# Tuning a minibinder against a DUF6455 protein

A tyrosine on one of the target's helices meets side chains from both helix 1 and helix 4 of a 91-residue minibinder. The target is a DUF6455 domain-containing protein from Rhodobacterales. All structures here are predictions, and every outcome comes from comparing computed interfaces, not from measurement.

Target sequence: MKPLGDMTRHYWLAQRMAKTTGTDLVAAQEVGALDQSAWAEMVQTCRSCDWTEGCERWLTTQAETADVVETCPNCNKFRDLQQTLAKDE

Starting binder: SRNDYISLLSEWIRQAGAIDSPHRAEALRILRELKSKVEAGGPVAESDVLRLQRRMRAVIKASKKNDPAMFSVAKDILRFLFFFNEMEKHN

Computed backbone of the complex, before any changes:
Amino acid sequence: MKPLGDMTRHYWLAQRMAKTTGTDLVAAQEVGALDQSAWAEMVQTCRSCDWTEGCERWLTTQAETADVVETCPNCNKFRDLQQTLAKDE
Amino acid sequence: SRNDYISLLSEWIRQAGAIDSPHRAEALRILRELKSKVEAGGPVAESDVLRLQRRMRAVIKASKKNDPAMFSVAKDILRFLFFFNEMEKHN
């Protein structure tokens, strides 16, 4: 099994992806859609990404909120959270 | 690892410190308390982390209306406190 990517690097990447896609992770926690273990799992999932350098370039080029790209291993989780938050207000 | 946590906390301290906000001092106290506990070594009590989370929620609430820079950073810091608490449980 290959080692996971650097924790510091990927923590920042997961956070940047949330901000760039407009996913308010604290609001998701407050409504019960994202508990503590789920957020940690998202960071650990990011550490397994095969597209890390592409992710960094993509994030750097976004001037405004953008849809999460399918190459992100957390893509479905970000979309689920966005749908939950839109429904809850 | 401990070095990862210290690196992340140091960057949050830098970011929070750059914000001109009446809530800056409290955000920095929260961050520095956790950083000090991590630097001391040994386990950080979950009750201490939960207390820091509650204090950061208060910063978020206080900054929501008229302090967008602190509101944003405080939410980021709270997310990190959730991550820290979980990783410490499964260290």

Each trial mutates the working design, meaning the best so far, and is judged against it.

## 1. Phe80→Asn

Binder Phe80, on helix 4, lies against target Tyr11 and shares a backbone hydrogen bond with it. Provided Phe80→Asn is present, the binder's hold is predicted to loosen greatly. The complex can no longer be modelled reliably, perhaps because a small amide cannot replace aromatic packing.

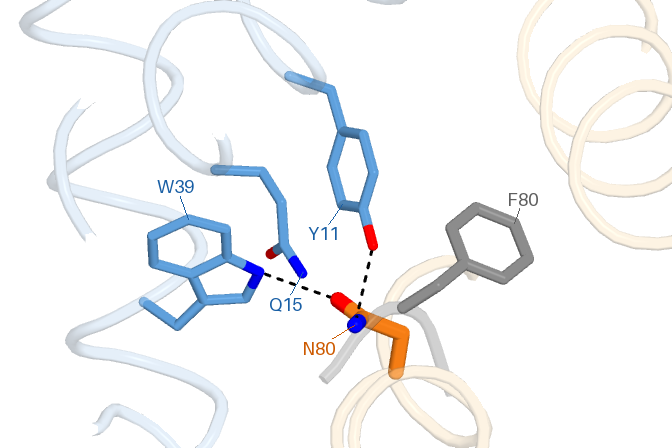
Phe80→Asn with target Tyr11, Gln15 and Trp39, showing the old side chain in gray, the new in orange and the target's residues in blue. Dashes in these pictures mark polar contacts in a single prediction; the description keeps to bonds found in a majority of the models.

## 2. Leu8→Met

Binder Leu8, on helix 1, nestles among target Thr8, Tyr11 and Trp12. In summary, Leu8→Met is predicted to be neutral, and it is not kept. Methionine reaches the same partners and seems a comparable hydrophobic filler, although binder Met87 leaves target Gln44.

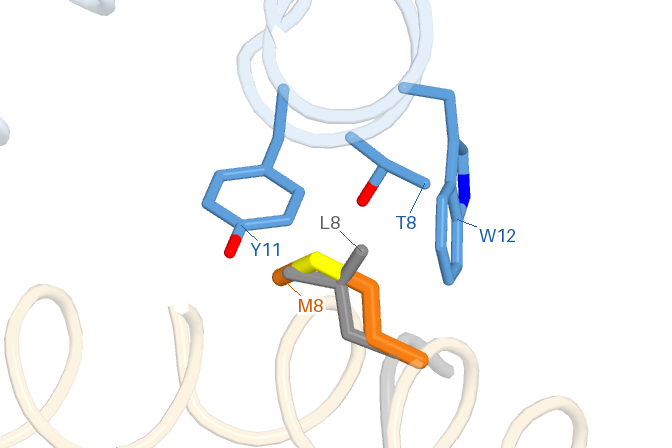
Leu8→Met beside target Thr8, Tyr11 and Trp12.

## 3. Trp12→Arg

The binder's Trp12, on helix 1, rests against the target's own Trp12 and Gln15. The Trp12→Arg variant is modelled as a worse binder than the working design. Arginine still meets the tryptophan and hydrogen-bonds to the glutamine, but this probably does not repay the loss of an aromatic face.

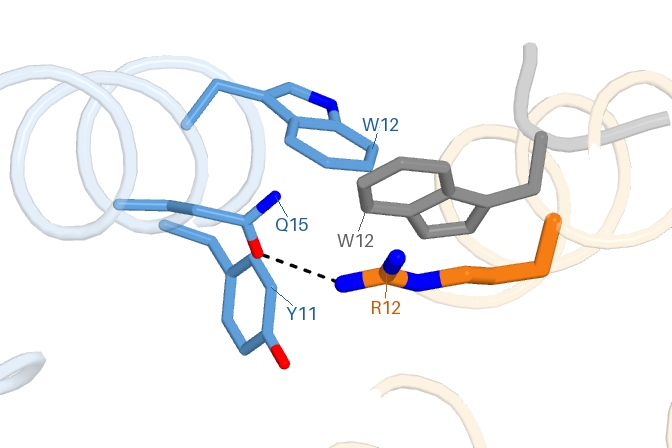
Binder Trp12→Arg with target Tyr11, Trp12 and Gln15.

## 4. Asp4→Tyr

Binder Asp4, early in helix 1, touches target Met7 and hydrogen-bonds to Thr8, close to the target's similarly charged Asp6. With Asp4→Tyr in place, predicted binding falls. Tyrosine keeps the Met7 contact but loses the hydrogen bond, and binder Met87 leaves target Gln44. The bond may be worth more than relief from repulsion.

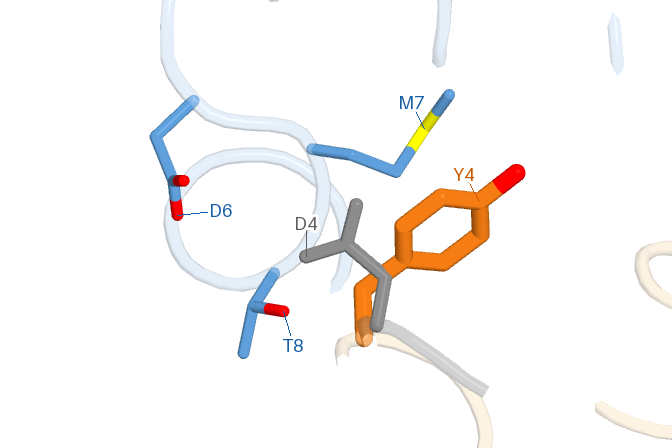
Asp4→Tyr near target Asp6, Met7 and Thr8.

## 5. Trp12→Phe

This mutation returns to the binder tryptophan that contacts target Trp12 and Gln15. Following Trp12→Phe, the complex shows improved computed binding, and Phe12 joins the working design. Phenylalanine gives up Gln15 but stays against the target's tryptophan, where the smaller ring may fit more comfortably.

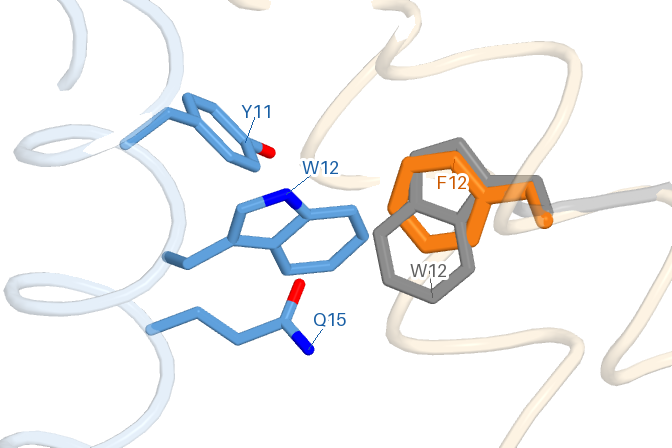
Binder Trp12→Phe with target Tyr11, Trp12 and Gln15.

## 6. Leu8→Ile and Glu86→Gln

Binder Leu8 contacts target Thr8, Tyr11 and Trp12, while Glu86, on helix 4, hydrogen-bonds to target Gln36 and lies along Ser37 and Ala40. Provided both mutations are present, the binder's grip is expected to stay about the same, and neither is kept. Isoleucine retains leucine's partners, and glutamine loses only Gln36. Unless the effects cancel, both substitutions appear tolerated.

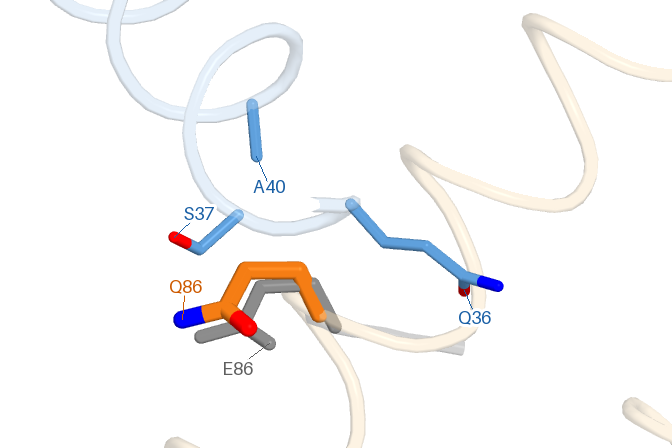
Glu86→Gln beside target Gln36, Ser37 and Ala40.

## 7. Phe83→Ser and Glu86→Ser

On binder helix 4, Phe83 sits among target Met7, Tyr11, Ala40 and Val43, and Glu86 meets target Gln36, Ser37 and Ala40. The prediction for this pair, in short, is a large setback. No trustworthy binding arrangement emerges. Removing the ring from a hydrophobic patch is a plausible cause, but the two effects cannot be separated.

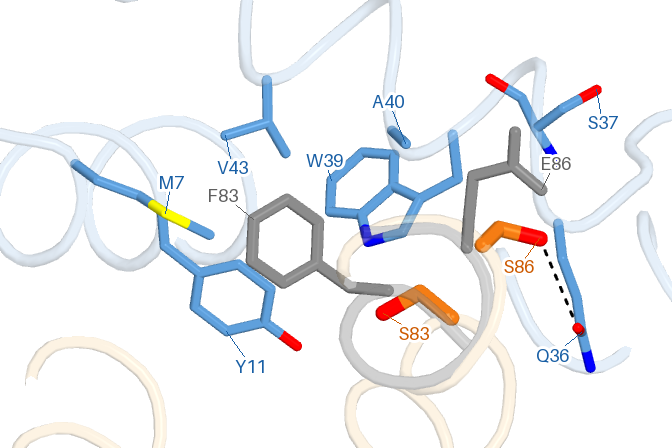
Phe83→Ser and Glu86→Ser with target Met7, Tyr11, Gln36, Ala40 and Val43.

## 8. Lys75→Arg and Met87→Gly

Also on binder helix 4, Lys75 forms a salt bridge with target Asp24 and leans on Val26, while Met87 only grazes target Met7, Ala40 and Gln44. The variant is predicted to bind about as well as the working design, which stands. Arginine merely brushes lysine's partners, and glycine makes no lasting contact. Binder Gln53 and Arg57 gain hydrogen bonds to target Gln36 and Gln29, possibly offsetting losses here and elsewhere.

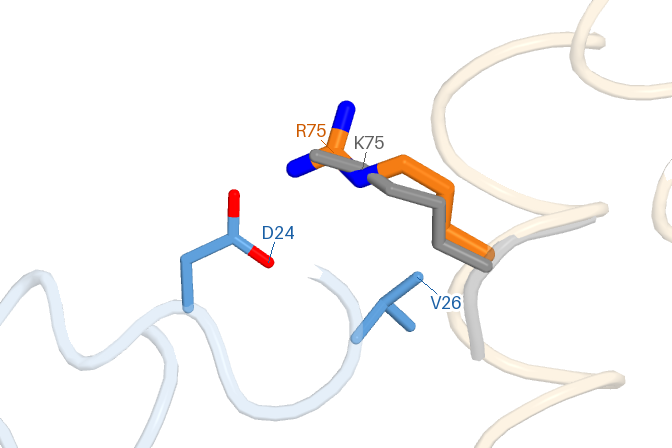
Lys75→Arg near target Asp24 and Val26.

## 9. Leu8→Val and Glu11→Gln

Binder Leu8 and Glu11, a turn apart, both touch target Trp12, with the leucine also reaching Thr8 and Tyr11. With both mutations in place, modelled binding falls. The new residues keep these partners, though binder Asp4 loses its hydrogen bond to the target's Thr8 backbone. Either reduced bulk or lost charge could be responsible.

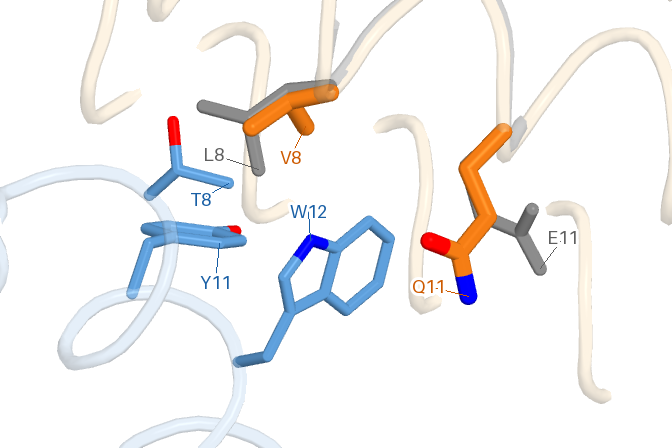
Leu8→Val and Glu11→Gln with target Thr8, Tyr11 and Trp12.

## 10. Asp4→Phe and Leu8→Tyr

Binder Asp4 touches target Met7 and hydrogen-bonds to both the side chain and backbone of Thr8; binder Leu8 meets target Thr8, Tyr11 and Trp12. Following these mutations, the complex shows impaired predicted binding. Tyrosine keeps leucine's partners and bonds to the target's Met7 backbone, but phenylalanine retains only Met7. Losing the Thr8 bonds may again matter, although neither mutation is isolated.

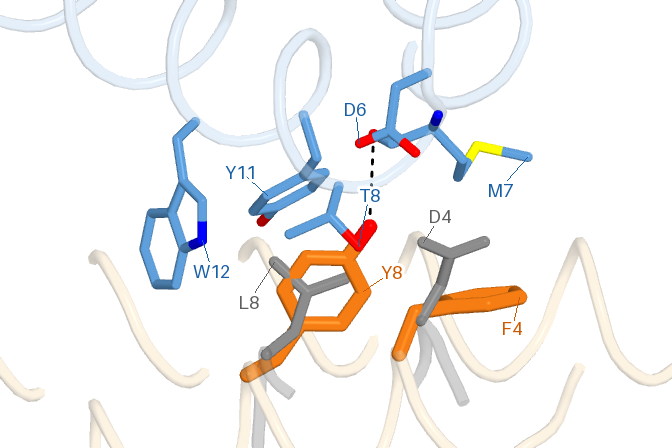
Asp4→Phe and Leu8→Tyr with target Asp6, Met7, Thr8, Tyr11 and Trp12.

## 11. Leu8→Lys and Arg79→Val

Binder Leu8 lies among target Thr8, Tyr11 and Trp12. Arg79, on binder helix 4, touches target Leu25, shares a backbone hydrogen bond with Trp39 and sits near positively charged Lys19. The pair amounts to a predicted setback. Valine removes the charge clash and adds packing against target Trp39, while lysine keeps only Tyr11. Placing a charge in that largely nonpolar spot may outweigh any benefit from valine.

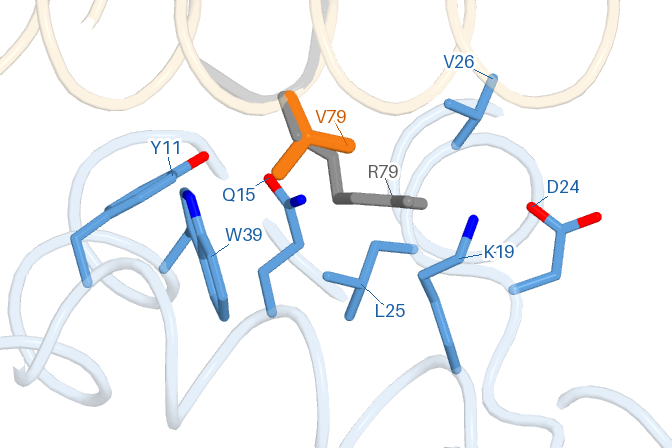
Arg79→Val with target Lys19, Leu25 and Trp39.

## 12. Glu11→Phe and Phe12→Asp

Binder Glu11 and Phe12 both rest on target Trp12. Provided both are replaced, the hold is expected to loosen. The new phenylalanine contacts the tryptophan, but aspartate hardly reaches it. A ring at position 11 apparently cannot make up for what the pair removes.

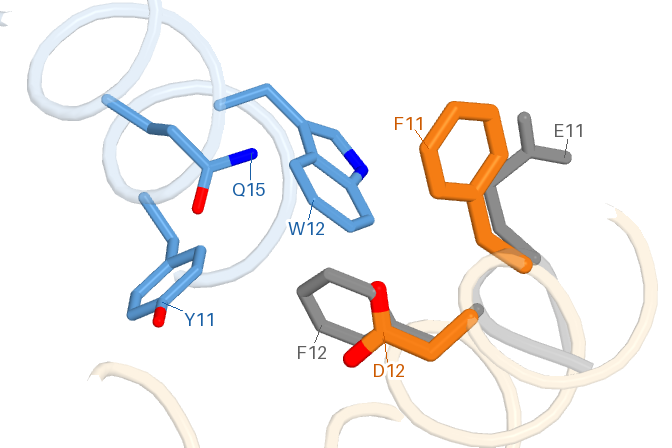
Glu11→Phe and Phe12→Asp beside target Tyr11, Trp12 and Gln15.

## 13. Phe12→Ala

Here binder Phe12, whose partner is target Trp12, changes alone. The Phe12→Ala variant is computed to be a worse binder than the working design. Alanine only skims the tryptophan, and binder Asp4 loses its bond to the target's Thr8 backbone. A methyl group is probably too small to cover the indole.

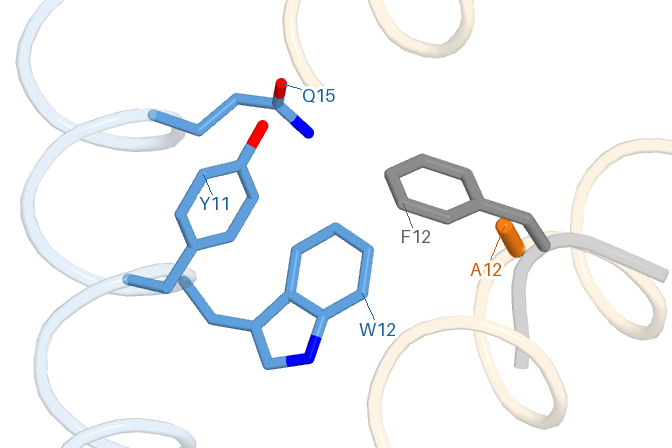
Phe12→Ala with target Tyr11, Trp12 and Gln15.

## 14. Glu11→Ile

Binder Glu11 lies alongside target Trp12. With Glu11→Ile in place, predicted binding falls steeply. Isoleucine still touches the tryptophan. Binder Asp4 loses its bond to the target's Thr8 backbone, but that also happens in the neutral trial 8, so the contacts do not explain so large a drop.

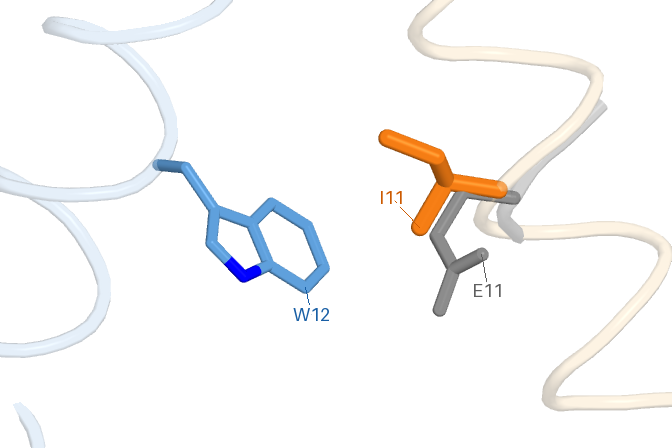
Glu11→Ile beside target Trp12.

## 15. Leu8→Ile and Arg79→Thr

Binder Leu8 contacts target Thr8, Tyr11 and Trp12, and binder Arg79 meets target Leu25 and Trp39 near Lys19. Following these mutations, the complex shows greatly improved predicted binding, and both enter the working design. Isoleucine keeps leucine's partners. Threonine preserves the Leu25 contact and backbone hydrogen bond, adds packing against Trp39 and ends the charge clash. Since Leu8→Ile belongs to a neutral pair in trial 6, threonine seems the likelier contributor, though neither is tested alone.

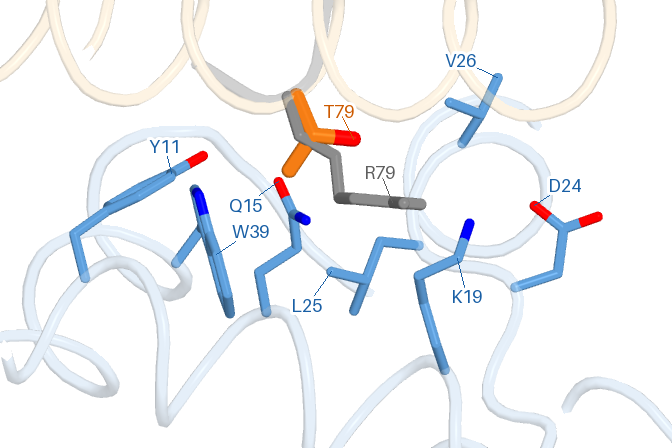
Arg79→Thr with target Lys19, Leu25 and Trp39.

## 16. Phe83→Val and Glu86→Pro

Binder Phe83 contacts target Met7, Tyr11, Ala40 and Val43, and Glu86 lies along target Gln36, Ser37 and Ala40. The computed verdict on this pair is a large setback. Valine touches Tyr11, Trp39 and Ala40 but misses Met7 and Val43. Proline scarcely meets Gln36, which also loses binder Asn85. Poorer filling and a proline-disturbed helix could both contribute.

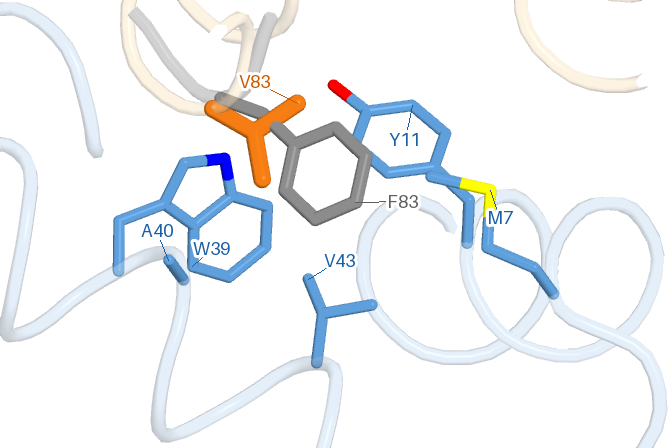
Phe83→Val among target Met7, Tyr11, Trp39, Ala40 and Val43.

## What this target wants

The best design comes from trial 15. It carries Leu8→Ile, Trp12→Phe and Arg79→Thr, has a confidently modelled interface and is predicted to bind far better than the start.

Final binder: SRNDYISILSEFIRQAGAIDSPHRAEALRILRELKSKVEAGGPVAESDVLRLQRRMRAVIKASKKNDPAMFSVAKDILTFLFFFNEMEKHN

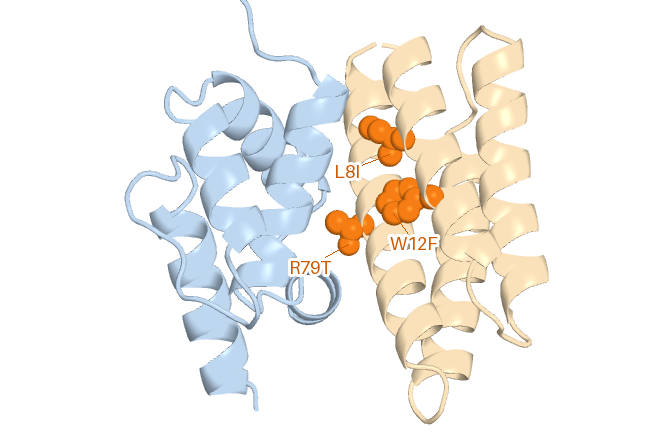
The whole final complex, with the target pale blue, the binder pale orange and side chains that differ from the start as orange spheres.

On binder helix 4, the predictions favor phenylalanines at 80 and 83, against target Tyr11 and the adjoining hydrophobic patch. Position 79 appears to suit small, uncharged threonine beside target Leu25, Trp39 and Lys19. Binder Lys75 and Asp76 form salt bridges with target Asp24 and Lys19, although the former seems dispensable and the latter is untested. Positions 86 and 87 look more forgiving.

On helix 1, they favor hydrogen-bonding aspartate at 4, a medium hydrophobic side chain at 8, glutamate at 11 and phenylalanine at 12, gathered around target Thr8 and Trp12.

The predictions argue against an aromatic at 4, isoleucine at 11 and losing the ring at 12 or 80. On the less certain evidence of paired mutations, they also discourage lysine at 8, positive charge at 79, a small residue at 83 and proline at 86.